# A nanobody interface on the copper chaperone PCu(A)C

The target is PCu(A)C, a copper chaperone from Sphingopyxis, and the sequence used may represent one domain of it. Its site combines strands bearing mostly hydrophobic side chains with the neighbouring loops. The binder is a nanobody of 119 residues. All structures and changes in binding described here come from computation, not experiment.

Target sequence: MKYLPLFAVVASAAMLTGCNEAKVAEKPLNVVSGHIVMPAAPDGPAVGYFRVQGGPQPVQLVAVTADLAQRVEMHETKKENGVLTMEELDAADVPAKGELVFKQGGKHLMIWGINGAAVRAGKLPMQFLFTNNNNDRILFDMVIKPAAGAEAGEGDVPLPPSHEGMKH

Starting nanobody: QVKLEESGGGLVQAGRSLRLSCAASEHIISSSILGWFRQAPGKERESVAVIMVVLGLTSYADSVKGRFTISRDNAKKTLYLQMNSLKPEDTAVYYCAADPGLRGDFDSWGQGTQVTVSS

Predicted complex (target, then binder):
Amino acid sequence: MKYLPLFAVVASAAMLTGCNEAKVAEKPLNVVSGHIVMPAAPDGPAVGYFRVQGGPQPVQLVAVTADLAQRVEMHETKKENGVLTMEELDAADVPAKGELVFKQGGKHLMIWGINGAAVRAGKLPMQFLFTNNNNDRILFDMVIKPAAGAEAGEGDVPLPPSHEGMKH
Amino acid sequence: QVKLEESGGGLVQAGRSLRLSCAASEHIISSSILGWFRQAPGKERESVAVIMVVLGLTSYADSVKGRFTISRDNAKKTLYLQMNSLKPEDTAVYYCAADPGLRGDFDSWGQGTQVTVSS
């Protein structure tokens, strides 16, 4: 389910041709893809990746929540002197007419306590809160994938080198 | 309260190998961010190797790539650092550390084990 009436209102975003919608060339702020990798360890967090398409104005993503999970946090992986570090993010910038990407080795979600109903459904409905106004949130169903450790491929894949100091 | 305990340090000739061990809880070994750090006399503590279990990623300081390997054994509740082709420059106190809160801040540390590499 999406907050923006963009599906129905691409025709009704009222700034388009005739009595119609936002300009055809302007893309709305939206979450356009996303998935979750379940943890290999049952008490560990799942990891979420997604992409946000920026709208006409710059905004910040300030929270991601899910009714069917216990805790969601935004984090970023960085490299310092060849070694990975991680920090929690309070917010993530979405450039006007650009994009925000959460991907392995970069920004990601940590998601604890995903309800079994969501796992069985293969998706987790999530809410994305942006700074453009206090009531503006975007809903997106994140596709749940099996744990990386449950299949080949979890493990010791180094990131490209970086030259930052130790975080501590 | 996380408890970490290093072992396996000692005096070794250059070119030889050592394996360090760090005993911790099953939860820490299976789901935390884990690292090996070292501090040589008169130098700042530096990261040597990090494993981010939840992300499936490992990484190494440039100075040890190809020589050192971080690994873990969940059944033995142990983190390892295999140190091959040791150099005098590897002489340091080695610490294991954990970030069980996944906050990006290693807040749990062992007491350290001395590694001395003679030429």

Numbering runs sequentially along each chain and follows no antibody scheme. The binder's CDR2 supplies most of the initial contacts, covering the target's Val83 to Met86 and reaching Pro45, Val47, Gln104, His108 and Met110. Each variant is built on the current lead, initially the starting nanobody, and compared with it.

## CDR1, CDR3 and the Leu84 strand

The first swap, S31G, replaces a CDR1 serine with no steady target contact. With it, the binder is predicted to grip the target far less well. Gly31 makes no steady contact either, but the pose shifts. The binder's His27 loses its hydrogen bond to the target's Asp43, and Leu102 leaves the target's Pro45, although Leu55 gains the target's Met86. Glycine may make CDR1 too flexible.

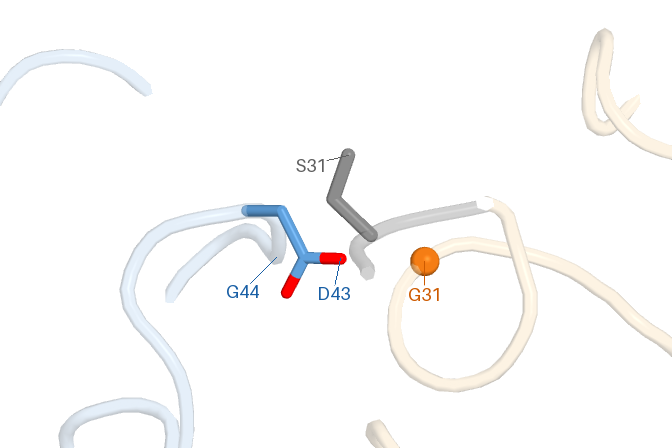
S31G beside the target's Asp43 and Gly44, with the old side chain in gray, the new one in orange and target residues in blue. Throughout, dashed lines are the polar contacts of just the one model drawn; the text follows the consensus of the predictions, so the two can differ.

R103W replaces a CDR3 arginine that only grazes the target's His75, Met86 and Glu88. This variant likely ranks far below the current lead as a binder. It has no reliable modelled pose, but a bulky, neutral indole plausibly suits this acidic edge less than a flexible cation does.

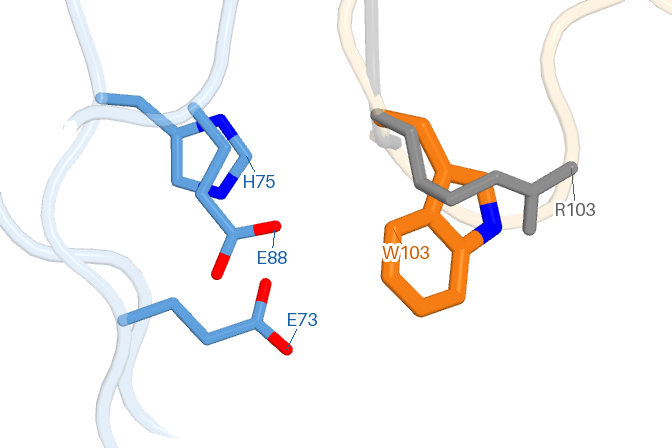
R103W laid onto the earlier design's pose, with the target's Glu73, His75 and Glu88.

L57F and S59G alter CDR2 together. Leu57 rests against the target's Leu84 and Gln104, while Ser59 touches Val83 and Leu84 and hydrogen-bonds to the Leu84 backbone. In prediction, the pair looks like a large step backward. No dependable pose emerges, and either added bulk at 57 or loss of the hydroxyl at 59 could be responsible.

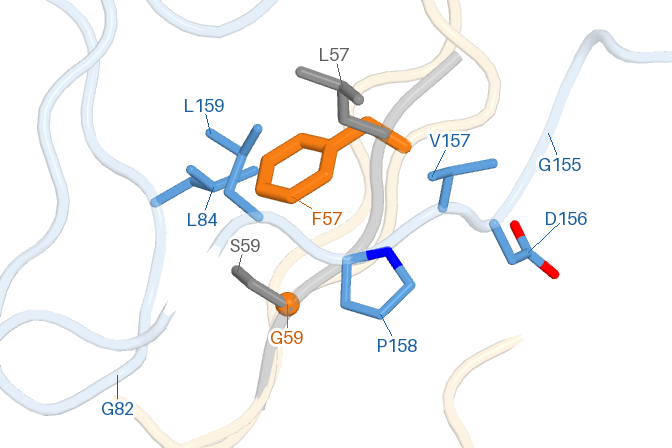
L57F and S59G laid onto the earlier design's pose, with the target's Gly82, Leu84 and Gly155 to Leu159.

## Around the target's Met86 and Gly44

L102F changes a CDR3 leucine lying against the target's Pro45 and Trp112. The result is a predicted affinity gain, and this variant becomes the current lead. Phe102 keeps both partners and adds Met86 and Met110. As the pose adjusts, the binder's His27 nestles against the target's Asp43, and Leu55 reaches the target's Met86. The broad ring probably fills a hydrophobic patch that leucine only partly covers, and methionine is a good partner for aromatic faces.

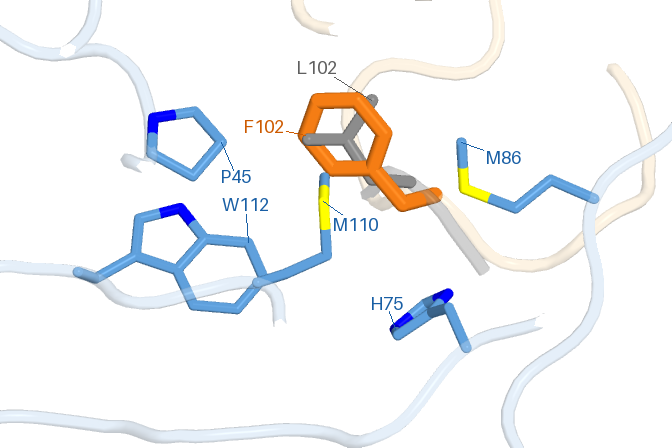
L102F with the target's Pro45, His75, Met86, Met110 and Trp112.

S31N returns to the CDR1 serine, which now brushes the target's Ala41 and Gly44. The modelled grip is about the same, so the swap is not kept. Asn31 hydrogen-bonds to the target's Gly44 backbone, but the binder's His27 loses hold of the target's Asp43. One polar contact seems to be traded for another.

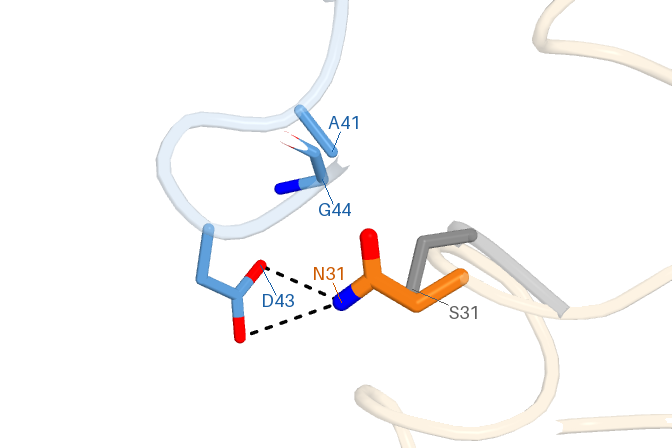
S31N with the target's Ala41, Asp43 and Gly44.

I33L replaces the CDR1 isoleucine that contacts the target's Met86. The variant is expected to bind far more weakly than the current lead. Leu33 still meets Met86, though the pose moves. Leucine's different branching may fit poorly, but the contacts do not explain so large a loss.

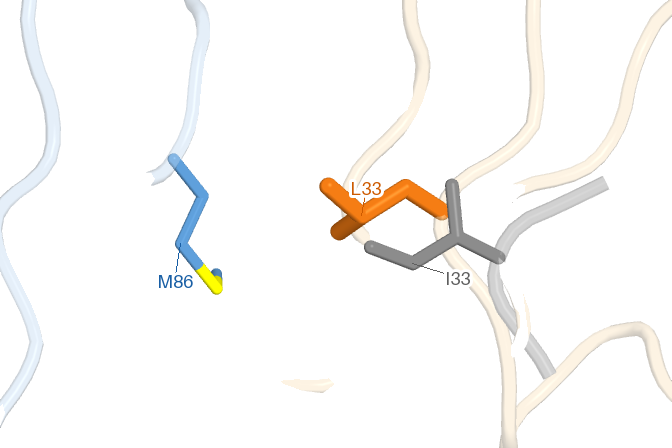
I33L with the target's Met86.

## CDR2 and its neighbouring loops

S59W and R103K replace the serine bonded to the target's Leu84 backbone and the arginine skimming its Met86. The computed outcome looks like a step backward. Trp59 lies against the target's Lys79, Gly82 and Leu84 without that hydrogen bond, while Lys103 remains peripheral. In the shifted pose, the binder's Phe37 and Ser47 gain contacts, but Leu57 leaves the target's Leu84. The indole may disturb a close fit, although the two swaps cannot be separated.

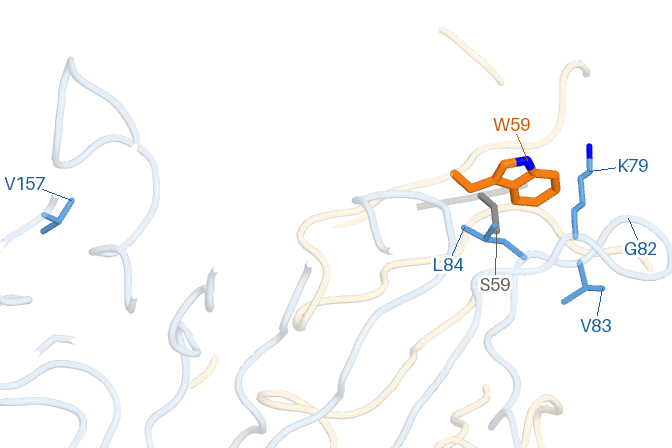
S59W with the target's Lys79, Gly82, Val83, Leu84 and Val157.

I33N and G56R replace the isoleucine on the target's Met86 and a CDR2 glycine only just reaching its Gln104 and Glu151. Predicted affinity rises, and both swaps pass into the current lead. Asn33 makes little contact with Met86, Arg56 forms a backbone hydrogen bond to the target's Gln104, and the binder's Met52 gains the target's Thr77. CDR2 may be better seated, but neither swap can be credited alone. Hydrophobic packing from position 33 appears dispensable in this combination.

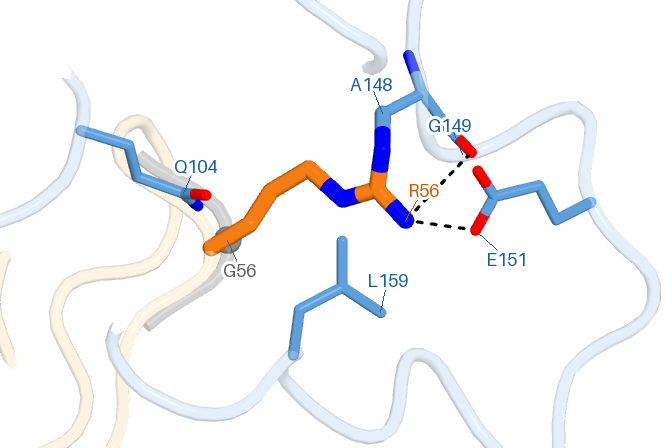
G56R with the target's Gln104, Ala148, Gly149, Glu151 and Leu159.

L57F and F102L combine changes to the leucine on the target's Leu84 and Gln104 and the ring spanning its Pro45, Met86, Met110 and Trp112. The predicted grip is far worse. Phe57 retains only Leu84, and Leu102 only Pro45. The pose shifts, and the binder's Arg103 forms a salt bridge with the target's Glu73 but also nears its like-charged Arg71, while His27 and Met52 of the binder lose contacts. Undoing L102F probably contributes, and L57F may too, since both variants containing it fare badly.

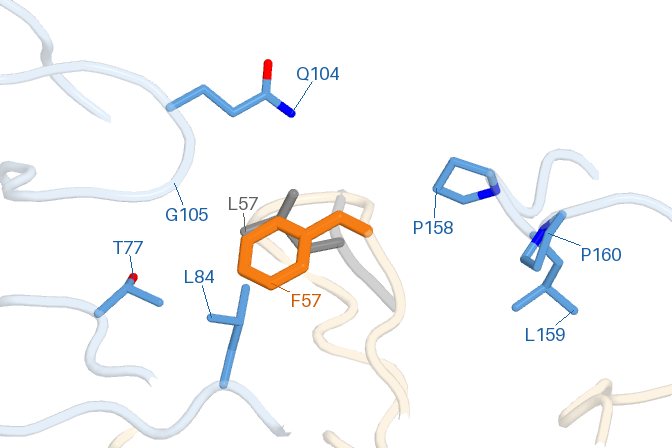
L57F with the target's Thr77, Leu84, Gln104, Gly105 and Pro158 to Pro160.

L55Y replaces a CDR2 leucine that sits among the target's Val47, Met86 and His108 and makes a backbone hydrogen bond to Gln104. The variant likely falls far below the current lead as a binder. Its pose cannot be modelled with confidence. Tyrosine is plausibly too long and polar for the space leucine occupies.

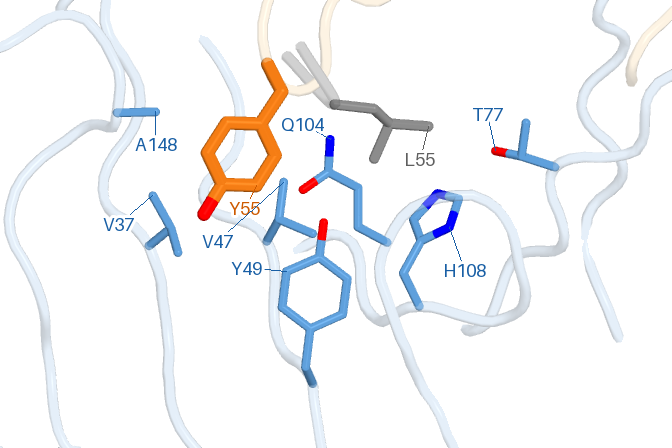
L55Y laid onto the earlier design's pose, with the target's Val37, Val47, Tyr49, Thr77, Gln104, His108 and Ala148.

## Positions across the three CDRs

S31N and F106Y change the serine grazing the target's Ala41, Asp43 and Gly44, and a CDR3 phenylalanine with no steady contact. In prediction, the pair looks like a wash and is not retained. Both new residues remain as peripheral as the old. The binder's Phe102 gains a backbone hydrogen bond to the target's His75, and Arg103 forms salt bridges with the target's Glu73 and Glu88. Such bonds may add little when water competes for them.

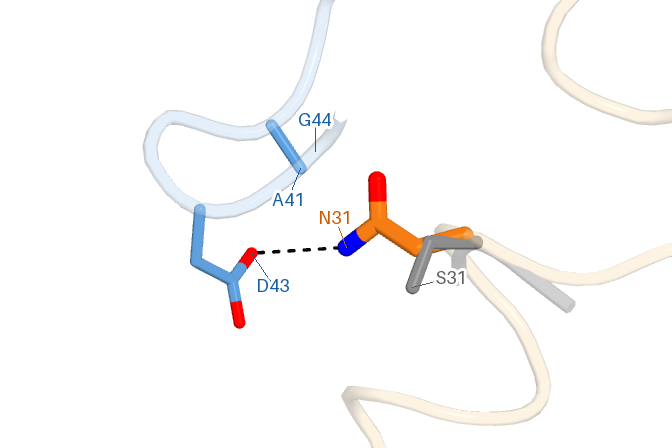
S31N with the target's Ala41, Asp43 and Gly44.

V53P replaces a CDR2 valine with no lasting target contact. Predicted affinity is at parity, and the current lead stands. Pro53 likewise has no steady partner, and the binder's Met52 loses the target's Thr77. The loop apparently tolerates proline's backbone constraint here.

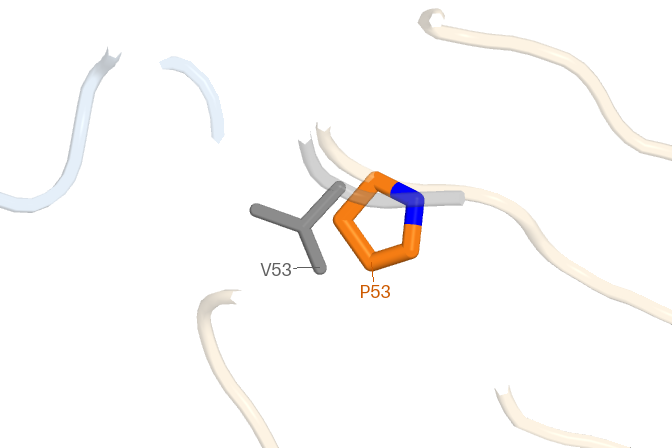
V53P, with no target residue close enough to be drawn.

D105R reverses the charge of a CDR3 aspartate that does not steadily touch the target. The binder is expected to grip about as well, and the swap is left behind. Arg105 finds no partner, probably being too distant for its charge to matter. The binder's Met52 again loses the target's Thr77, suggesting that this contact is minor.

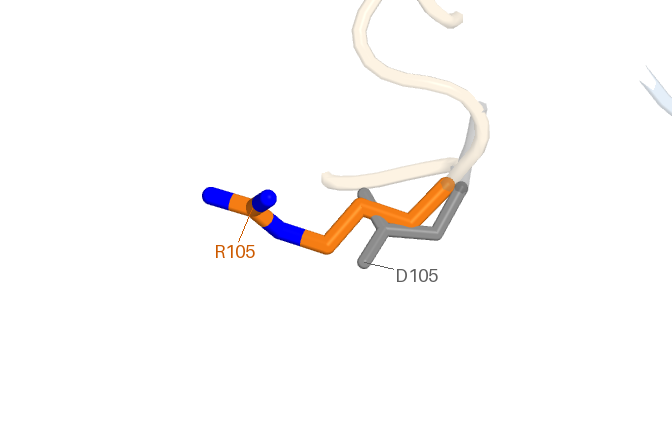
D105R, with no target residue near enough to show.

F106Y, now alone, adds a hydroxyl to the CDR3 ring that lacks a steady target partner. The variant likely ranks alongside the current lead as a binder and does not replace it. Tyr106 stays clear of the target, and the backbone hydrogen bond from the binder's Phe102 to the target's His75 reappears without evident benefit.

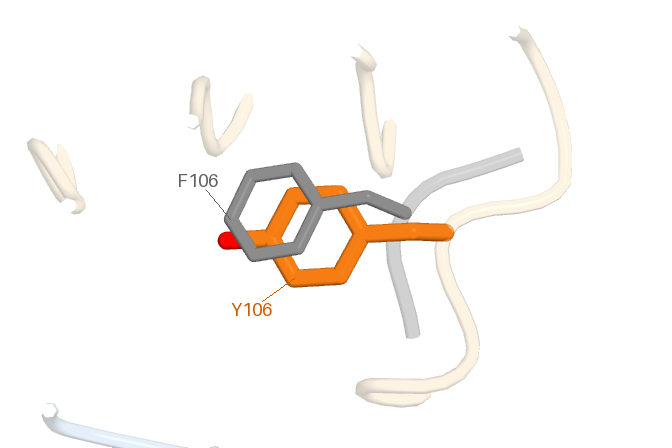
F106Y, with no target residue within drawing distance.

## The CDR2 turn beside the target's Gln104

R56S and L57P replace the arginine whose backbone bonds to the target's Gln104 and the leucine against its Leu84 and Gln104. The modelled result looks like a major step backward. Ser56 has no steady contact, and Pro57 keeps only Leu84. The pose shifts, and despite new hydrogen bonds elsewhere, the binder's Met52, Val54 and Leu55 lose the target's Thr77, Pro45 and Val47, respectively. Proline may distort the turn, though R56S could share responsibility.

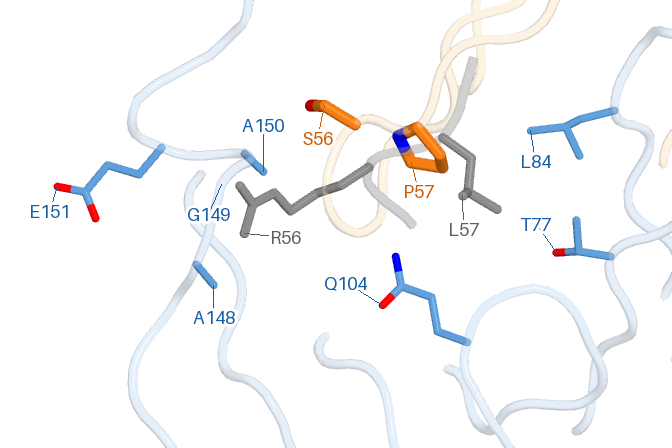
R56S and L57P with the target's Thr77, Leu84, Gln104 and Ala148 to Glu151.

V54L and L55V exchange the valine on the target's Pro45 and Met110 with the leucine on its Val47, Met86 and His108. The outcome is a predicted affinity loss. Leu54 no longer touches Met110, while Val55 keeps all of leucine's contacts. New contacts from the binder's Asn33, Phe102 and Gly104 do not compensate. Shape seems to matter beyond hydrophobicity, although neither swap is isolated.

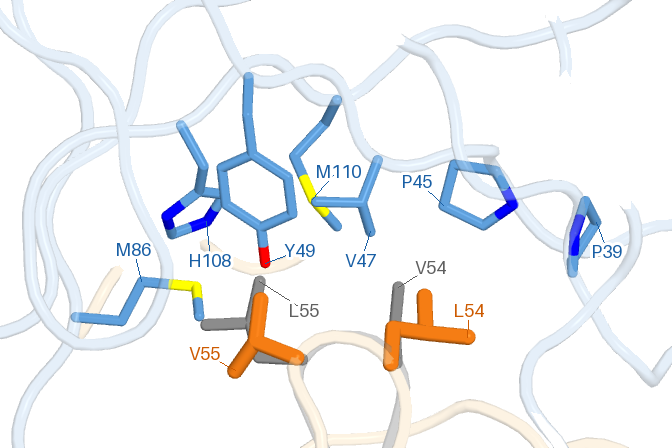
V54L and L55V with the target's Pro39, Pro45, Val47, Tyr49, Met86, His108 and Met110.

## What the target wants from a binder

The best design carries I33N, G56R and L102F. It is predicted to bind far better than the starting nanobody, and its interface is modelled with confidence.

Final nanobody: QVKLEESGGGLVQAGRSLRLSCAASEHIISSSNLGWFRQAPGKERESVAVIMVVLRLTSYADSVKGRFTISRDNAKKTLYLQMNSLKPEDTAVYYCAADPGFRGDFDSWGQGTQVTVSS

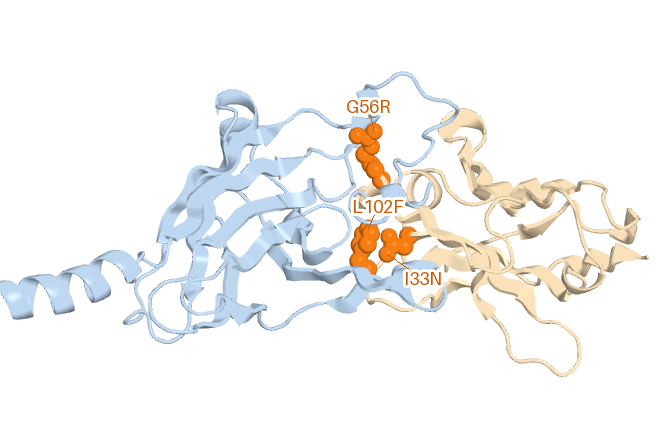
The final complex, with the target in pale blue, the binder in pale orange and side chains that differ from the start as orange spheres.

The predictions favor phenylalanine at binder position 102, covering the target's Pro45, Met86, Met110 and Trp112. They also favor an aliphatic CDR2 surface of Met52, Val54, Leu55 and Leu57, with Val50 and Ser47 against the target's Val83. Polar anchors come from the binder's His27 to the target's Asp43, Ser59 to the target's Leu84 backbone, and the backbone at positions 55 and 56 to the target's Gln104. Asn33 and Arg56 are supported only as a pair.

The predictions disfavor glycine at binder position 31, leucine at 33, tyrosine at 55 and tryptophan at 103. Replacing Val54, Leu57 or Ser59 also looks risky, though that evidence comes only from paired swaps. The swaps tried at 53, 105 and 106 change little, and extra peripheral hydrogen bonds or salt bridges bring no clear predicted gain.